# Nanobody recognition of a ferredoxin strand surface

A surface built largely from β-strands presents polar backbone groups beside nonpolar side chains. A binder has to cover the nonpolar ones while compensating the polar ones for the water they lose. The target here was such a site on a ferredoxin from Hyphomicrobiales, and the binder was a nanobody (VHH).

Target sequence: MADGAFTVIDRAGASHLLPGIDGMSLMEILRAAEMPIKATCGGAAACGTCHVFVEPDYAARLPEPNEEEQDQLDHILCVEANSRLACQILWDKKKIDGLSVTLAPEE

Starting nanobody: QVQLVESGGGLVQAGGSLRLSCAASGAISSLKLITWFRQAPGKEREFVAAVLVDEDGTTYLPSVKGRFTISRDNAKNTVYLQMSSLKPEDTAVYYCGGGSTYIVTTGDNIKYWGQGTQVTVSS

The two are predicted to dock like this:
Amino acid sequence: MADGAFTVIDRAGASHLLPGIDGMSLMEILRAAEMPIKATCGGAAACGTCHVFVEPDYAARLPEPNEEEQDQLDHILCVEANSRLACQILWDKKKIDGLSVTLAPEE
Amino acid sequence: QVQLVESGGGLVQAGGSLRLSCAASGAISSLKLITWFRQAPGKEREFVAAVLVDEDGTTYLPSVKGRFTISRDNAKNTVYLQMSSLKPEDTAVYYCGGGSTYIVTTGDNIKYWGQGTQVTVSS
Repeated sequence: MADGAFTVIDRAGASHLLPGIDGMSLMEILRAAEMPIKATCGGAAACGTCHVFVEPDYAARLPEPNEEEQDQLDHILCVEANSRLACQILWDKKKIDGLSVTLAPEE
Repeated sequence: QVQLVESGGGLVQAGGSLRLSCAASGAISSLKLITWFRQAPGKEREFVAAVLVDEDGTTYLPSVKGRFTISRDNAKNTVYLQMSSLKPEDTAVYYCGGGSTYIVTTGDNIKYWGQGTQVTVSS
């Protein structure tokens, strides 16, 4: 049973409607849906390959990046105020059901 | 195989409401999404709204968000598009589509299409 859904805009501009799964990070859900993210470090916040832009209204609902995430974001060229690493965003239907994220350009 | 049949189109004055239905039959479990598209004369087919077949998830074209609501009735295998606050620019043939992927923005990934139902909004 799905725990809500979110939208992903890929690098070609296409939108995908993906089910949310409690206990999974957005990176894990995106990978399971075969979205083109590398996730080279496997979710350890040691790389920027799961970089996404979070819709601003939902970005304020998320916990602020921890030191490890912020360090990786600080090394990303296309970073914006709403940049996050998808591996650091856990699905929580109550907080983020209906959110939209955009895959960032590969760097 | 999946068959999709739309109904509920018609003529309505601006500000009015209509409910479109998409009755689905056949191997519906093979689908991820049921999607509404529309096409006005001389324009490309445009995504309107989508709903996940097996889950409670929806998404909308920004210009219709808040005015249109997509829903499904699993007992009847029917997807609805409730349209409110209709405007003349909503005039189009509305198509129900069934897709086996999660892509919502193009019709190229839609495997099964209904015949369409005309919606005309007069000023």

Every structure and outcome was computed, and no binding was measured. Residues are numbered sequentially along each chain, not by an antibody scheme. A script chose the edits, all in the nanobody, and each candidate was built from and compared with the best design so far, called the working design.

In the starting model, nanobody L33 (CDR1), L52 and T59 (CDR2) and Y102 (CDR3) gathered around target L17, while E55 (CDR2) lay against target A2 and P19. CDR3 ran along the target strand, with backbone hydrogen bonds from Y102 to target L17 and from V104 to target S15.

## CDR2 and CDR3 along the target strand

The first candidate combined L to K at position 52, Y to W at position 102 and T to I at position 105, and it underperformed in silico. L52 had rested against target L17 and P19, Y102 had covered target L17 to P19, and T105 had hydrogen-bonded to the backbone of target S15. The candidate could not be placed reliably. A charge in a nonpolar patch, a larger ring and a lost hydroxyl were all plausible causes.

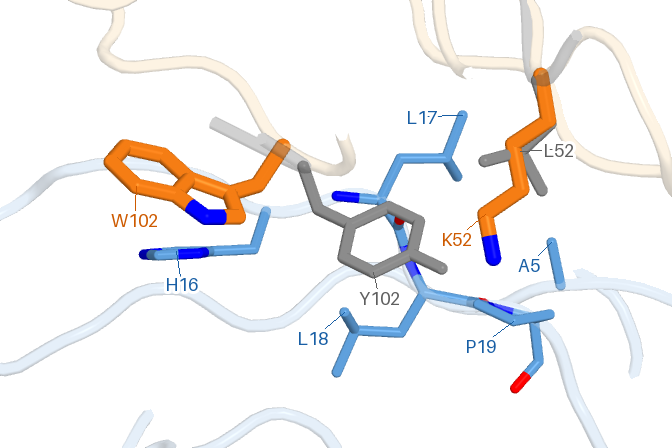
Y to W at position 102 and L to K at position 52, overlaid on the earlier pose, with old side chains gray, new ones orange and target A5 and H16 to P19 blue. Dashes in these pictures mark polar contacts in a single prediction; only those that persist from model to model count as bonds in the text.

G to Q at position 99 with I to T at position 103 gave a predicted gain and became the working design. I103 had only leaned against target H16, whereas T103 kept that contact and added a hydrogen bond. Nanobody Y102 also reached target A33. Position 99 had no steady contact before or after, so the new hydrogen bond was the likelier explanation, although neither edit was tested alone.

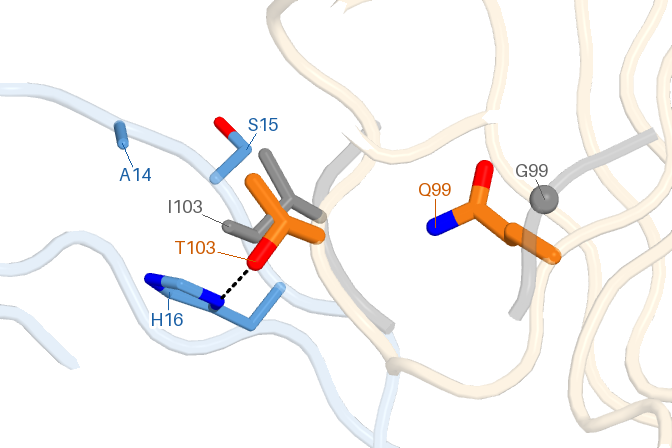
I to T at position 103 and G to Q at position 99, with target A14, S15 and H16.

With L to F at position 52 alone, the nanobody was far less likely to bind, by the model. Leucine had fitted against target L17 and P19, but phenylalanine left no dependable pose. Both are nonpolar, which suggested that size and shape mattered here.

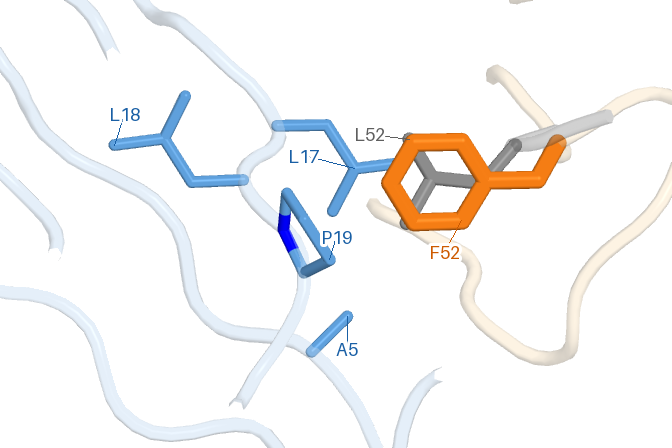
L to F at position 52, with target A5, L17, L18 and P19.

T to I at position 105, also alone, produced a large predicted loss. T105 touched target A14 in the working design, and with isoleucine the model found no convincing placement. A larger, wholly nonpolar side chain may have been ill suited to this end of the strand.

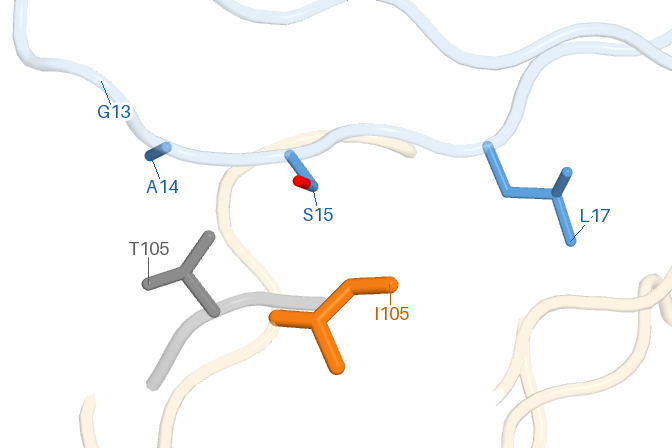
T to I at position 105, with target G13, A14, S15 and L17.

## The target's N-terminus and the L17 patch

The candidate with E to G at position 55 outperformed the working design by a wide margin in silico and replaced it. Glutamate had lain against target A2 and P19, while glycine only grazed A2. The gain thus came with less contact at this position. Removing a carboxylate from nonpolar surroundings, or giving CDR2 more backbone freedom, could have accounted for it.

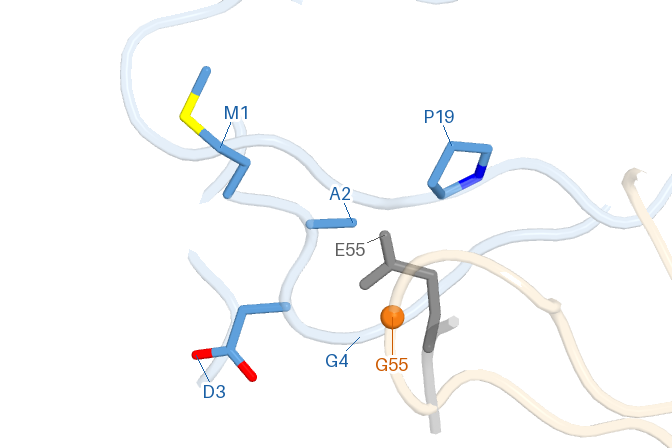
E to G at position 55, with target M1 to G4 and P19.

A large predicted loss followed L to I at position 33 together with L to S at position 52. Both leucines had met target L17, and L52 had also met P19. No reliable complex emerged. Serine offered little nonpolar surface and isoleucine branched closer to the backbone, so either could have disturbed the fit.

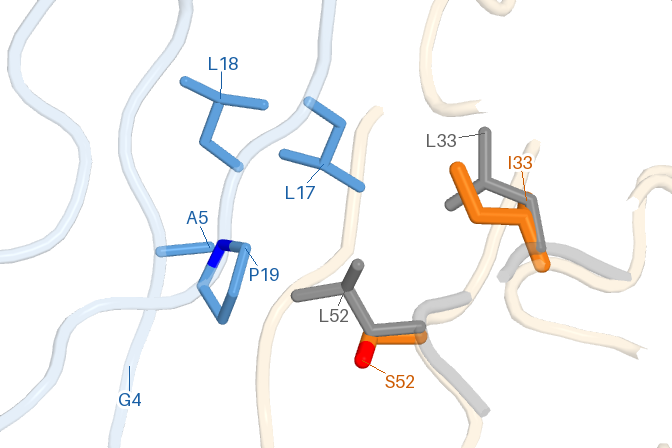
L to S at position 52 and L to I at position 33, overlaid on the earlier pose, with target G4, A5 and L17 to P19.

## The CDR3 flank and the CDR2 turn

T to D at position 105, I to V at position 110 and K to N at position 111 made binding more likely, by the model, and all three were carried forward. T105 had by then only brushed target S15, and none of the new residues touched the target steadily. Nanobody V104 stopped nestling against target S15 but kept its backbone hydrogen bond. The contacts did not explain the gain.

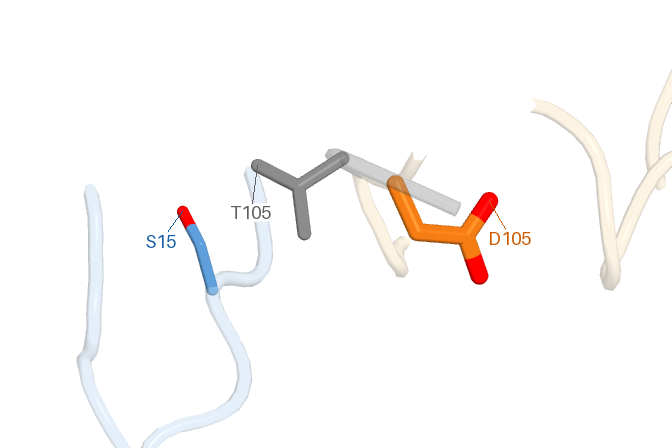
T to D at position 105, with target S15.

A candidate bearing D to L at position 56, T to W at position 58 and Y to L at position 102 underperformed heavily in silico. D56, although near the like charge of target D3, had formed a salt bridge with target K93 and a hydrogen bond to the backbone of target G4. L56 touched target D3 and made backbone hydrogen bonds with A2 and G4, but could not form the salt bridge.

L102 kept its backbone bond to target L17, yet covered only L18 where tyrosine had also covered L17, P19 and A33. Position 58 stayed marginal. The lost salt bridge and the reduced coverage were both plausible costs.

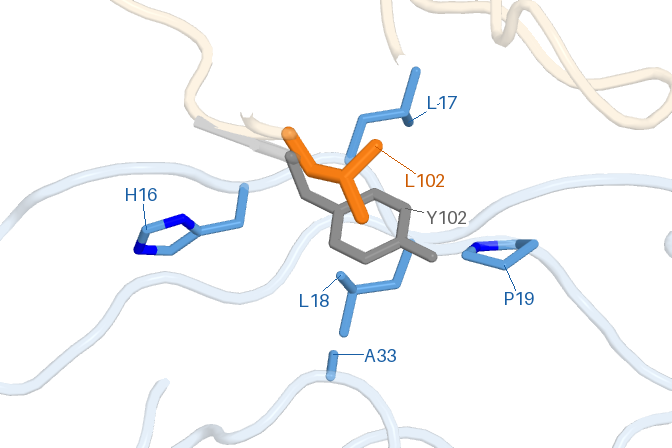
Y to L at position 102, with target H16 to P19 and A33.

I to T at position 28, D to E at position 54 and T to R at position 106 left the prediction essentially unchanged, and were not kept. Positions 28 and 106 stayed clear of the target, and either acid at 54 only skimmed target A2 and P19, consistent with a tolerant periphery.

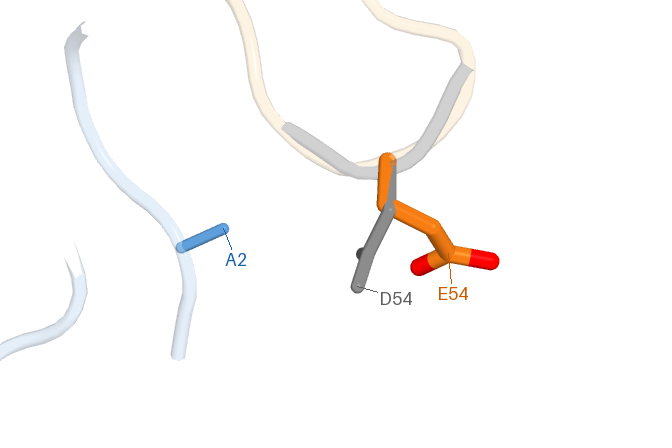
D to E at position 54, with target A2.

## Position 57 and the CDR3 strand

L to W at position 33, G to Q at position 57 and T to H at position 103 brought a large predicted loss. L33 had contacted target L17, G57 had sat lightly against target G4, A5 and L17, and T103 had hydrogen-bonded to target H16. The candidate had no trustworthy pose. Every edit added bulk, so crowding was a reasonable inference, though its location was unresolved.

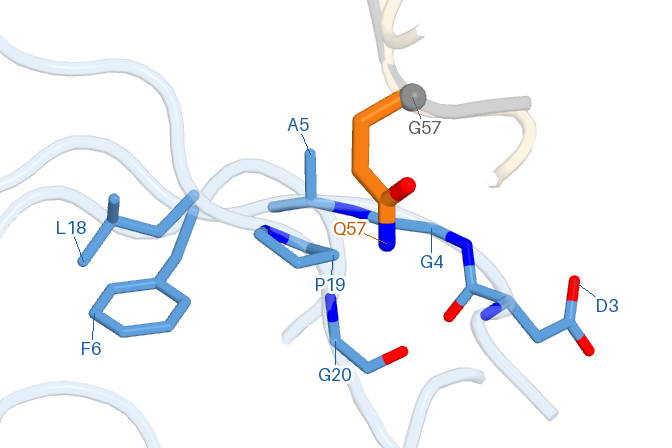
G to Q at position 57, overlaid on the earlier pose, with target D3 to F6 and L18 to G20.

After G to K at position 57 and V to L at position 104, binding was much less likely, by the model. K57 pressed against target G4 and A5 and formed a salt bridge with target D97. L104 kept the backbone bond to target S15 and added contact with S15 and L17. However, nanobody D56 lost its links to target G4 and K93, along with its proximity to D3. The new contacts apparently did not repay that rearrangement.

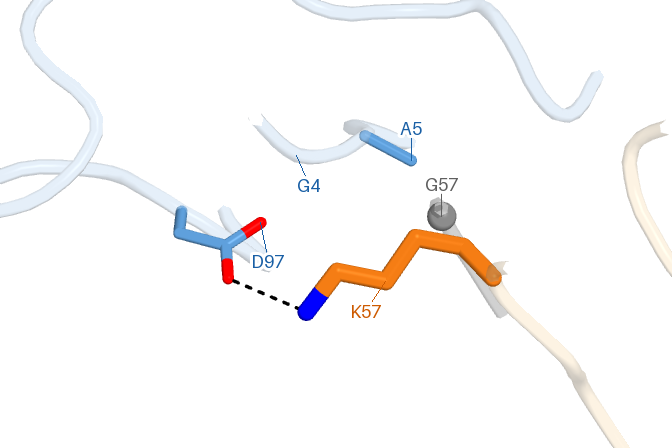
G to K at position 57, with target G4, A5 and D97.

Pairing G to K at position 57 with Y to G at position 102 also underperformed severely in silico, and the pose was uncertain. The edits put a long side chain where glycine had skimmed target G4, A5 and L17, and removed the ring covering target L17 to P19 and A33. Either could have been responsible.

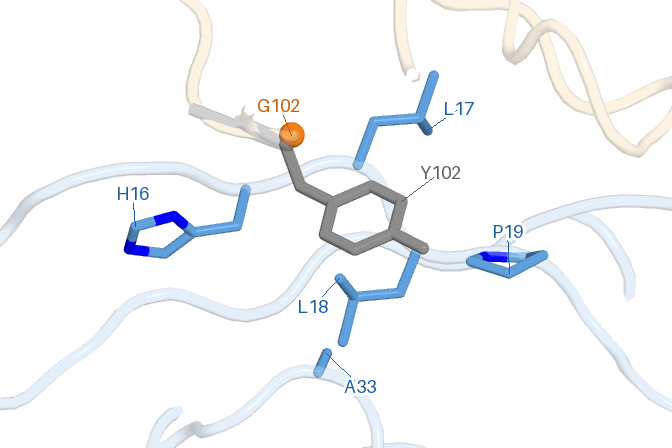
Y to G at position 102, overlaid on the earlier pose, with target H16 to P19 and A33.

## Around target H16

G to S at position 55, T to I at position 103 and T to R at position 106 resulted in a predicted loss. S55 moved from glycine's faint touch to fuller contact with target A2 and hydrogen-bonded to the backbone of target G4. R106 newly grazed target A14, and nanobody V104 regained contact with target S15. I103 still touched target H16 but could not hydrogen-bond to it, which may have outweighed those additions.

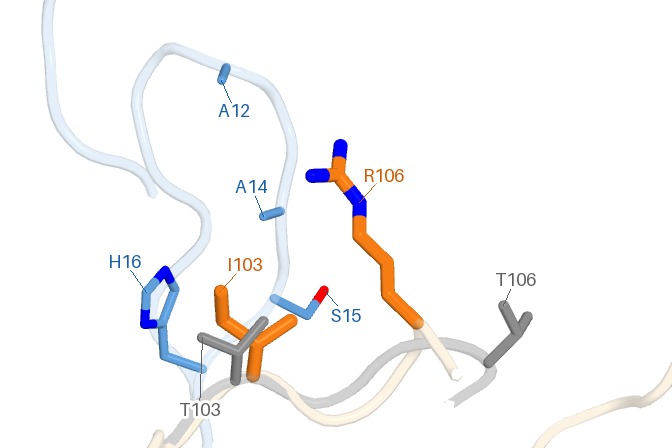
T to I at position 103 and T to R at position 106, with target A12 and A14 to H16.

The candidate with T to Y at position 58 and T to V at position 103 underperformed in silico. Position 58 remained at the fringe of target A5 and L17. Valine, shaped like threonine but without its hydroxyl, lost the hydrogen bond to target H16 and only brushed S15 and H16. This supported a role for the hydroxyl, without isolating it.

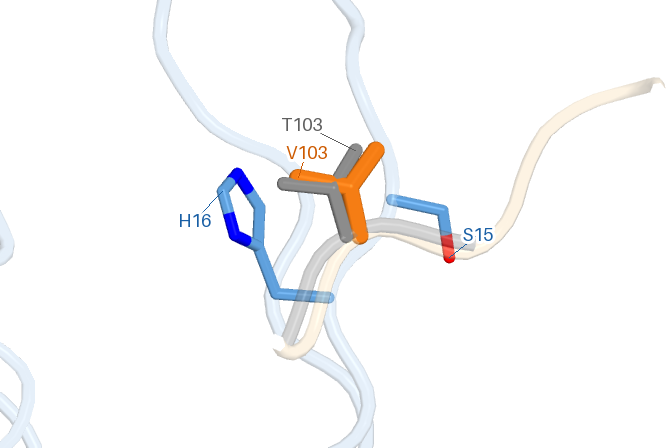
T to V at position 103, with target S15 and H16.

## CDR1 and CDR2 beside target L17

No appreciable predicted change came from D to M at position 54, T to L at position 58 and T to L at position 59, so the working design stood. Position 54 still skimmed target A2 and P19, position 58 still skimmed target A5 and L17, and L59 met L17 as threonine had. The added nonpolar surface found no new partners.

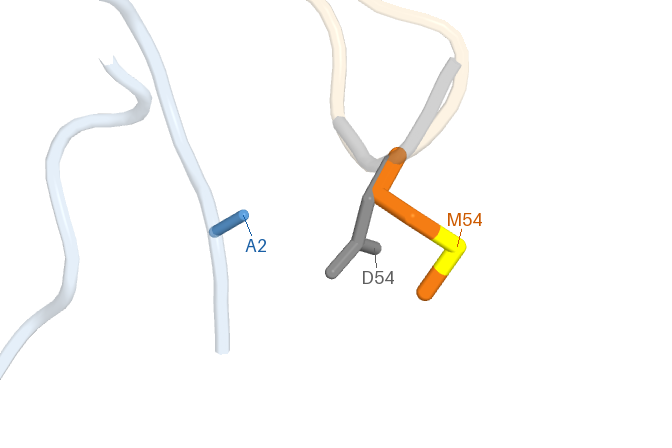
D to M at position 54, with target A2.

L to F at position 33 with G to L at position 57 led to a large predicted loss. L33 had fitted against target L17, and G57 had lain lightly beside target G4, A5 and L17. With both enlarged, the model could not settle on a pose, again suggesting limited room.

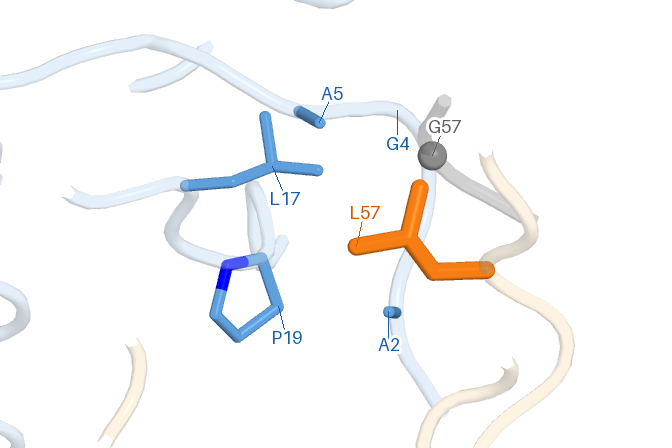
G to L at position 57, with target A2, G4, A5, L17 and P19.

## The final interface

The best design overall carried E to G at position 55, G to Q at 99, I to T at 103, T to D at 105, I to V at 110 and K to N at 111. It far outperformed the starting nanobody in silico, and its interface was predicted with confidence.

Final nanobody: QVQLVESGGGLVQAGGSLRLSCAASGAISSLKLITWFRQAPGKEREFVAAVLVDGDGTTYLPSVKGRFTISRDNAKNTVYLQMSSLKPEDTAVYYCGGQSTYTVDTGDNVNYWGQGTQVTVSS

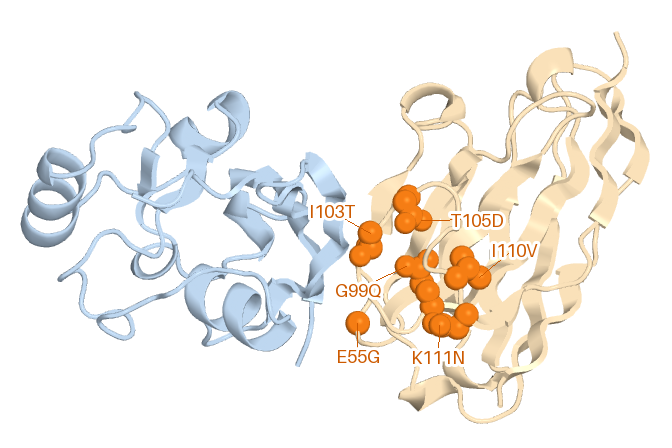
The final complex, with the target pale blue, the nanobody pale orange and side chains that differ from the start as orange spheres.

The predictions favored a closely fitted nonpolar patch around target L17 and P19, formed by nanobody L33, L52 and Y102, with threonine or leucine tolerated at 59. Along the strand, they favored backbone pairing through positions 102 and 104 and a small hydrogen-bonding side chain, T103, facing target H16. In CDR2 they favored glycine at 55 and 57, flanking an aspartate at 56 that reached target K93 and the G4 backbone. Much of this evidence came from combined edits.

The single edits argued most directly against phenylalanine at 52, isoleucine at 105 and glutamate at 55. Candidates that enlarged 33 or 57, or replaced Y102 or T103, also fared worse in the model, and additional contacts were no assurance of a predicted gain.